# A nanobody interface on a Nocardia ROK family protein

An arginine on one of the target's helices was the most distinctive residue of this site, met by four side chains of the starting nanobody (VHH). Around it lay leucines and aspartates, bordered by an acidic loop and a proline-bearing loop. The target was a ROK family protein from Nocardia, possibly a single domain of it. Every structure and binding outcome described here was computed rather than measured.

Target sequence: MTVLALEIGAAGFAASRVAAGIGTRDIRRIPVPADGVWDACRDLLLDVAGDDEITAVGIACPSPIDRSGGVVAPAGITQWHGGFGIVAAVRRLFPVAIVRMASDGLCLTLAE

Starting nanobody: QVQLVESGGGLVQAGGSLRLSCAASGFSISHALAWWYRQAPGKEREWVAAIKIRAGFTWYADSVKGRFTISRDNAKNTVYLQMNSLKPEDTAVYYCNVLDHPIGGPSSEYWGQGTQVTVSA

Here is the predicted structure of the unmutated complex.
């Protein structure tokens, strides 16, 4: 059972596995691409998940529009200025995982 | 040319079984994620089952858990949905959705055109 952490920011995306008692491991980072922003973020999450069964995903984003609806519009990601349903998109990849939006910067920082 | 073709739908009495197939061509499913969705008339599309093909992990919506089984045969490049103990509320068009994610490469997403399943009381 594995937990993923995703941090969304102006410099790009960071994702990692989080294991109980071990903390964050194998952090991978990508810049925000010119287009296909979700496609790149999706591929990052899939690469970090590998063959593990993902039971939870924590998402940190500095500028969420609606935390209960899981919609974000972070500064620096122009394609998402109209709002992007990040929680729904992540739940599609990991259908039974608990997906939660955390406070800004919390997911990867807590795993340190 | 990439295609996903669903088959195996039809008319069946309640309590019966059907096996749906989703045959892929133009790419290998071995590194893919695959989903079955269904859409009944006048309702929104809903997720039914998912499989992470390489690892073999499977997941199910609560409404089908214990009755449906998603599986794959990599040699036939095909994803299956075995549907047992069918109920009239399972009546829908069933869609196969596959996300091909080769390691280190970009993903590609494909949808089938759907296969009708009708369960009579």
């Amino acid at each position: 059972m594995t937990v993923l952490a995703l941090e969304i920011g102006a410099a790009g995306f960071a994702a990692s596995r989080v294991a109980a008692g071990i903390g964050t491991r194998d952090i991978r980072r990508i810049p925000v691409p010119a287009d296909g922003v979700w496609d790149a973020c999706r591929d990052l999450l899939l690469d970090v998940a590998g063959d593990d069964e993902i039971t939870a995903v924590g998402i940190a984003c500095p500028s969420p529009i609606d935390r209960s609806g899981g919609v974000v519009a972070p500064a620096g990601i122009t394609q998402w200025h109209g709002g992007f349903g990040i929680v729904a998109a992540v739940r599609r990849l990991f259908p039974v995982a608990i997906v939660r939006m955390a406070s800004d910067g919390l997911c990867l920082t807590l795993a340190e | 040319q990439v295609q996903l073709v669903e088959s195996g739908g039809g008319l069946v009495q309640a309590g019966g079984s059907l096996r749906l197939s989703c045959a892929a061509s133009g790419f290998s499913i071995s590194h893919a994620l695959a989903w079955w969705y269904r859409q009944a008339p006048g309702k929104e599309r809903e997720w039914v089952a998912a499989i992470k093909i390489r690892a073999g992990f499977t997941w199910y919506a609560d409404s089908v858990k214990g009755r449906f089984t998603i599986s794959r045969d990599n040699a036939k490049n095909t994803v299956y949905l075995q549907m047992n103990s069918l109920k009239p509320e399972d009546t829908a068009v069933y869609y196969c959705n596959v996300l091909d994610h080769p390691i280190g490469g970009p993903s590609s997403e494909y949808w089938g055109q759907g296969t009708q399943v009708t369960v009579s009381a």

Numbering runs sequentially along each chain rather than following an antibody scheme. The arginine, target R92, was held by binder W35, Y37, N97 and E109. Each mutant was built on the best design so far, called the incumbent, and compared with it.

## The helical face and the acidic loop

The first mutant combined S107→P and E109→Q in CDR3. Binder S107 had hydrogen-bonded to target D43 through side chain and backbone, while E109 formed a salt bridge with target R92. Predicted affinity decreased sharply, and no reliable complex emerged. Proline lacks both of serine's donors and glutamine carries no charge, so either loss could have been responsible.

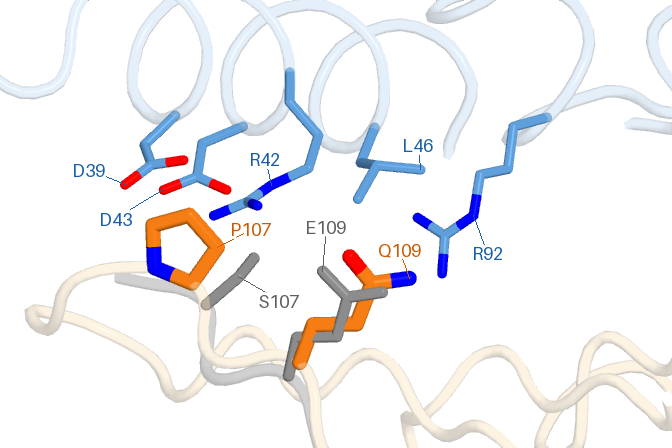
S107→P and E109→Q overlaid on the earlier pose near target R42, D43 and R92, with old side chains gray, new ones orange and target residues blue. Only one of the repeated predictions is pictured each time, with dashes for its possible hydrogen bonds; the text follows the consensus of the predictions, so the two can differ.

In CDR2, R54→H replaced an arginine that formed a salt bridge with target D51. Predicted affinity was essentially unchanged, and the incumbent stayed. Histidine hydrogen-bonded to the same aspartate, suggesting that a full positive charge was dispensable there.

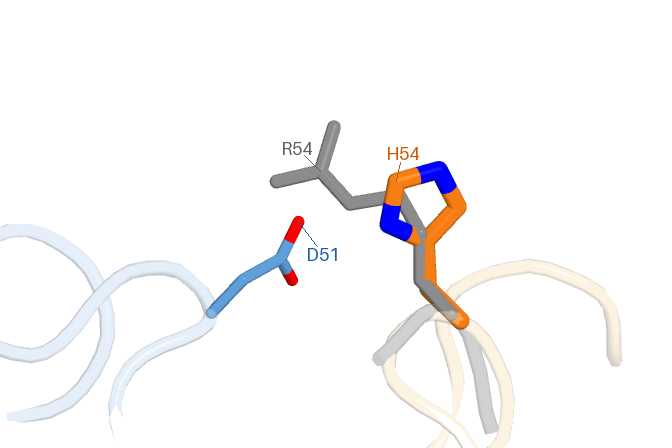
R54→H beside target D51.

R54→S was then paired with L99→A, altering the same salt bridge and a CDR3 leucine that rested against target R42. A large decrease in predicted affinity followed, with no dependable pose. Both shorter side chains may have fallen short of their partners.

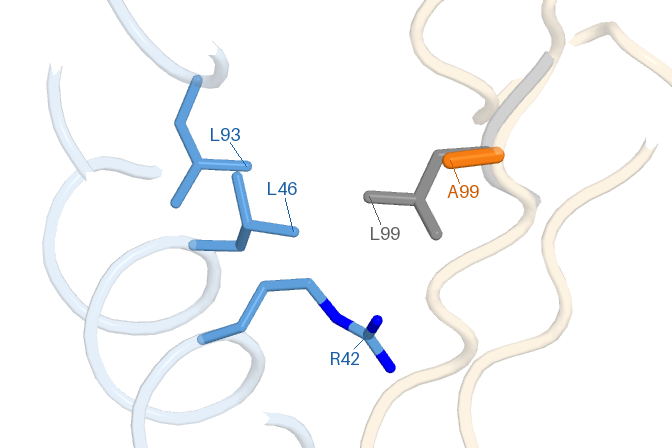
L99→A overlaid on the earlier pose, with target R42, L46 and L93.

## The proline-bearing loop

A50→E changed a CDR2 alanine that only grazed target P95. Predicted affinity increased, and this mutant became the incumbent. The glutamate lay against P95 with no salt bridge evident, so its longer side chain probably helped by filling space.

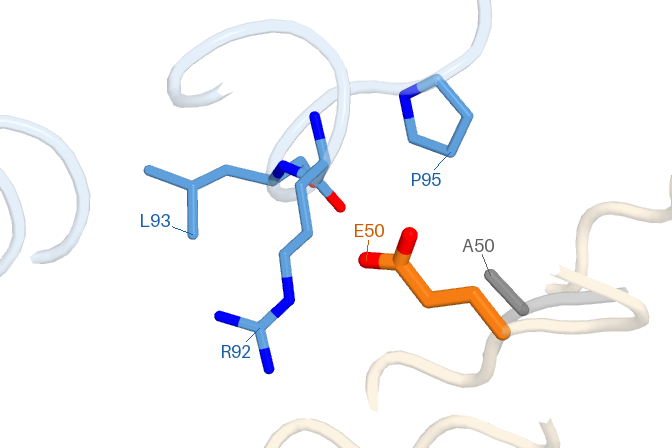
A50→E with target R92, L93 and P95.

## The helical leucines and their charged neighbours

L33→E in CDR1 came with E109→D. Binder L33 had packed against target L46, and E109 now bridged both target R42 and R92. Predicted affinity decreased steeply, and the binder could not be placed with confidence. A carboxylate beside leucine would be costly to bury, and aspartate might not span both arginines.

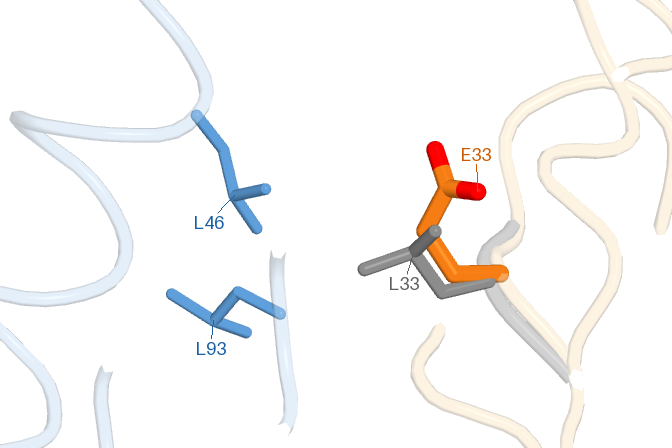
L33→E overlaid on the earlier pose, with target L46 and L93.

E109→D appeared again alongside L99→W, changing the two binder residues that met target R42. This mutant also showed a large decrease in predicted affinity and lacked a credible pose. Crowding by tryptophan could not be distinguished from the shorter reach of aspartate.

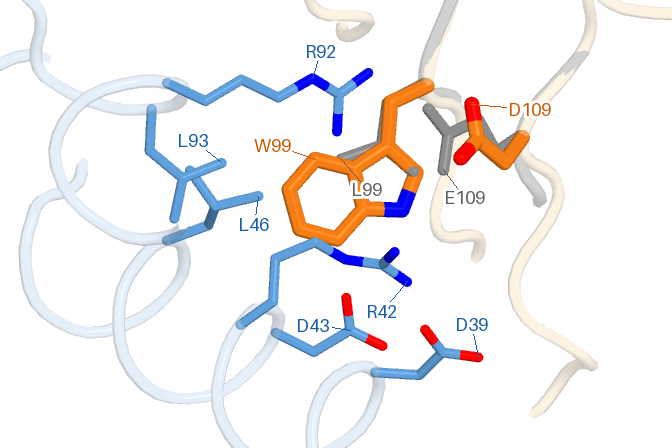
L99→W and E109→D overlaid on the earlier pose, with target R42, D43 and R92.

S107→A, made alone, removed the hydroxyl of the serine bonded to target D43. Predicted affinity decreased greatly. Alanine still made a backbone hydrogen bond to D43, while binder H101 shifted its packing from target D43 to D47. The hydroxyl therefore appeared important, probably as a donor to the carboxylate that also steadied CDR3.

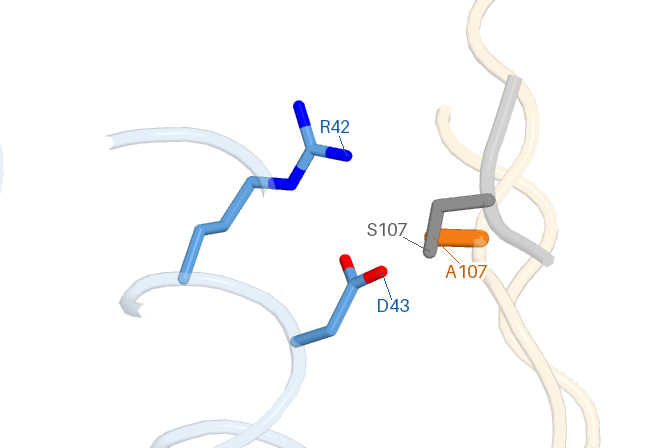
S107→A with target R42 and D43.

## CDR2 along the acidic loop

Binder F57, which lay across target D52 and E53, was the site of F57→S. The result was a decrease in predicted affinity. Serine made no lasting contact with the target, and a new hydrogen bond from binder S107 to target R42 did not compensate. Even this acidic loop seemed to favor a substantial nonpolar neighbour.

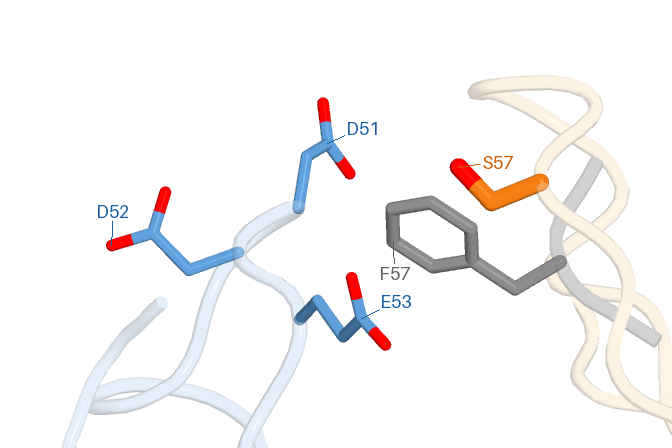
F57→S with target D51, D52 and E53.

F57→L was combined with R54→H, replacing that same ring and the arginine that packed and paired with target D51. Predicted affinity increased, and both mutations joined E50 in the incumbent. Leucine packed against target E53 alone, while histidine both touched and hydrogen-bonded to D51. The earlier neutrality of R54→H hinted that leucine contributed, but it was never tested alone.

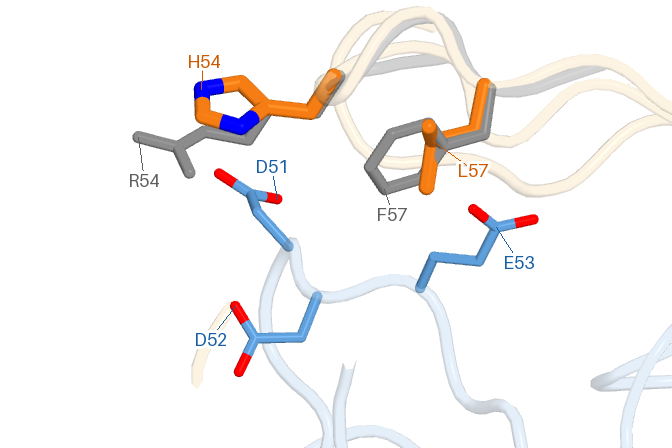
F57→L and R54→H with target D51, D52 and E53.

## Packing against the helices and the loop

H54→R restored arginine in place of the histidine bonded to target D51, while L99→W enlarged the residue against target R42. Predicted affinity decreased markedly, leaving no trustworthy pose. Because earlier incumbents had accommodated arginine, the bulky tryptophan was the likelier cause.

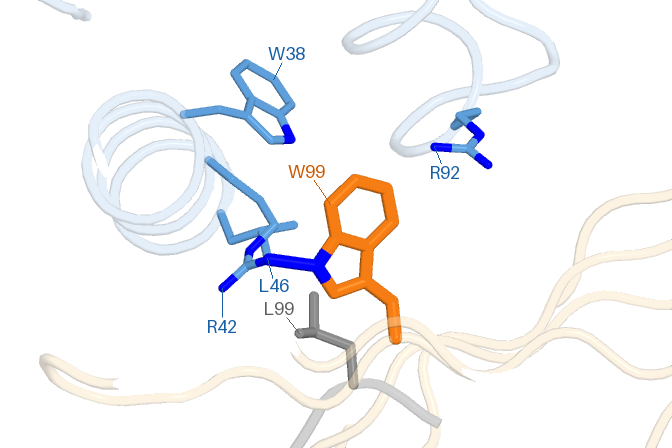
L99→W with target W38, R42, L46 and R92.

The next mutant carried L33→T and A55→G. Binder L33 by now touched both target L46 and L93, and A55 sat against target D51. There was a steep decrease in predicted affinity, and the pose became uncertain. Threonine offers less nonpolar surface than leucine, and glycine has no methyl group, so packing may have suffered at either site.

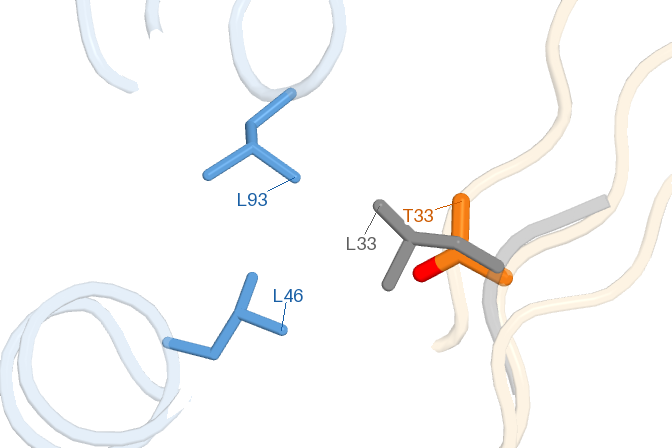
L33→T overlaid on the earlier pose, with target L46 and L93.

The same contacts were altered by L33→K with A55→T. Again predicted affinity decreased greatly, without a convincing complex. Lysine would bring a charge to the target's leucine pair, and branched threonine might crowd target D51.

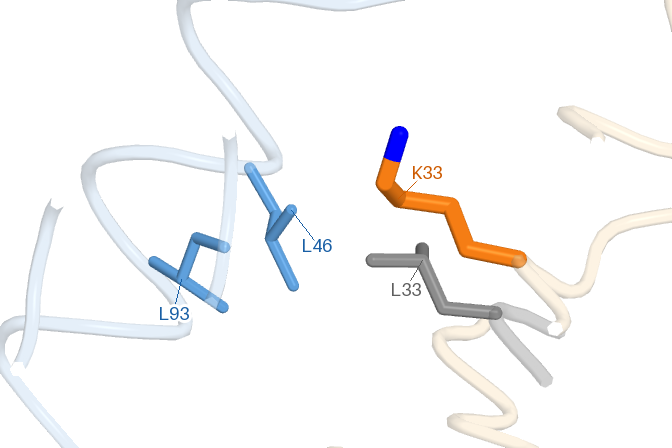
L33→K with target L46 and L93.

L33→D was accompanied by G104→S, at a CDR3 glycine that brushed target D47. Predicted affinity decreased heavily, and no binding arrangement was well supported. A short, charged side chain would suit the target's leucines poorly, although losing glycine could also have strained CDR3.

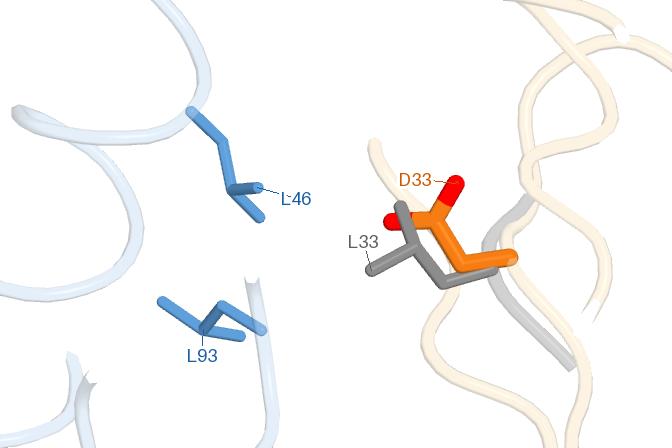
L33→D overlaid on the earlier pose, with target L46 and L93.

A55→K alone put a long, positive side chain where alanine had touched target D51. The decrease in predicted affinity was large. Lysine packed against D51 without forming a salt bridge, and binder K52 gained a hydrogen bond to the backbone of target D52. These contacts did not explain the loss, though the position may simply favor a small residue.

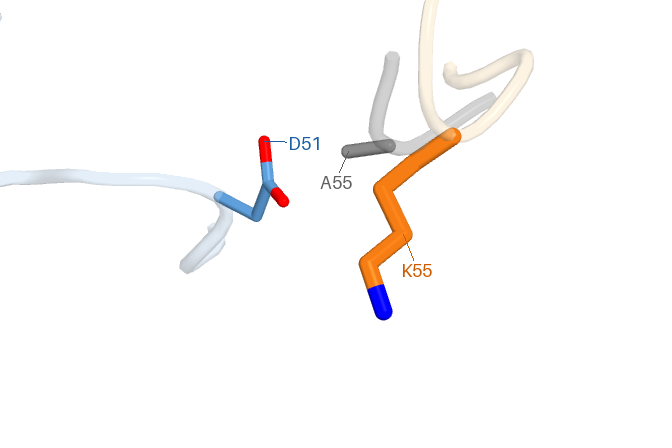
A55→K beside target D51.

L33→K returned with H101→L. Binder L33 had covered the target's leucine pair, while H101 packed against target D43 and L46 and hydrogen-bonded to D47. Predicted affinity decreased drastically, with no reliable placement of the binder. Leucine could not preserve that hydrogen bond, compounding the likely cost of burying lysine.

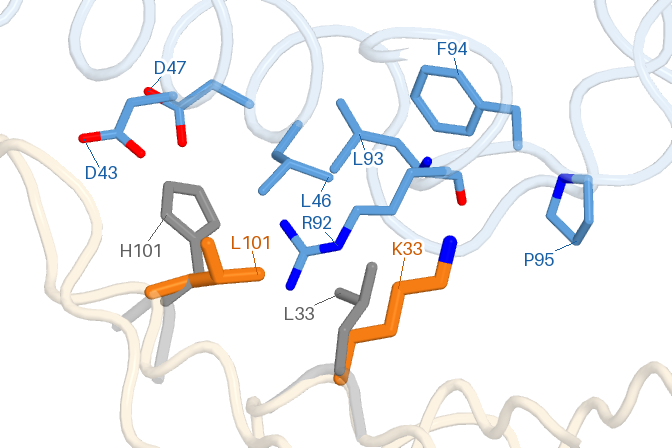
L33→K and H101→L overlaid on the earlier pose, with target D43, L46, D47 and L93.

## The tip of CDR3

I103→P and G105→Q changed an isoleucine with no persistent target contact and a glycine that skimmed target D43. Predicted affinity increased, making this mutant the incumbent. Proline lightly touched target D47, glutamine only grazed D43, and binder S107 gained a hydrogen bond to target R42. Such modest changes did not clearly explain the gain. The pair may have stiffened the loop favorably, but neither mutation could be credited separately.

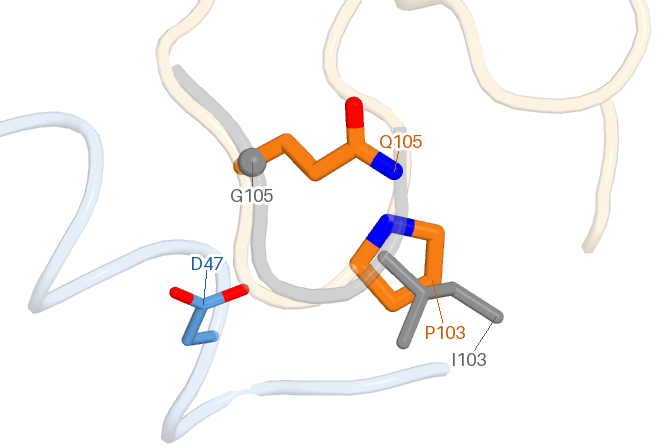
I103→P and G105→Q near target D47.

## What the target favored

The best design carried A50→E, R54→H, F57→L, I103→P and G105→Q. Its predicted affinity was far higher than that of the starting nanobody, and its interface was modelled with confidence.

Final nanobody: QVQLVESGGGLVQAGGSLRLSCAASGFSISHALAWWYRQAPGKEREWVAEIKIHAGLTWYADSVKGRFTISRDNAKNTVYLQMNSLKPEDTAVYYCNVLDHPPGQPSSEYWGQGTQVTVSA

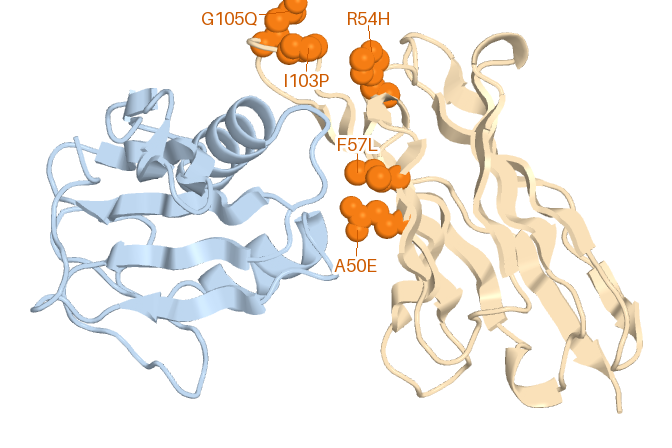
The final complex, with the target pale blue, the binder pale orange and side chains that differ from the start as orange spheres.

On the helices, the predictions favored a hydroxyl at binder position 107 for target D43 and R42. They also favored keeping E109 between target R42 and R92, L33 against target L46 and L93, L99 against target R42, and H101 bonded to target D47, although these four were only changed in combinations. Binder W35, Y37 and N97 held target R92 in both the starting and final models but were never varied. At the CDR3 tip, P103 and Q105 were favored as a pair, flanking a G104 whose backbone bonded to target D47.

Along the loops, the predictions favored glutamate over alanine at binder position 50, joining the unvaried W47 and W59 against target P95. Target D51 was suited by histidine or arginine at position 54 and a small alanine at 55, and target E53 by a sizeable nonpolar residue at 57.

The clearest choices to avoid were alanine at 107, lysine at 55 and serine at 57. Less directly, the predictions argued against polar or charged residues at 33, much smaller or larger ones at 99, and shortening or neutralizing the glutamate at 109.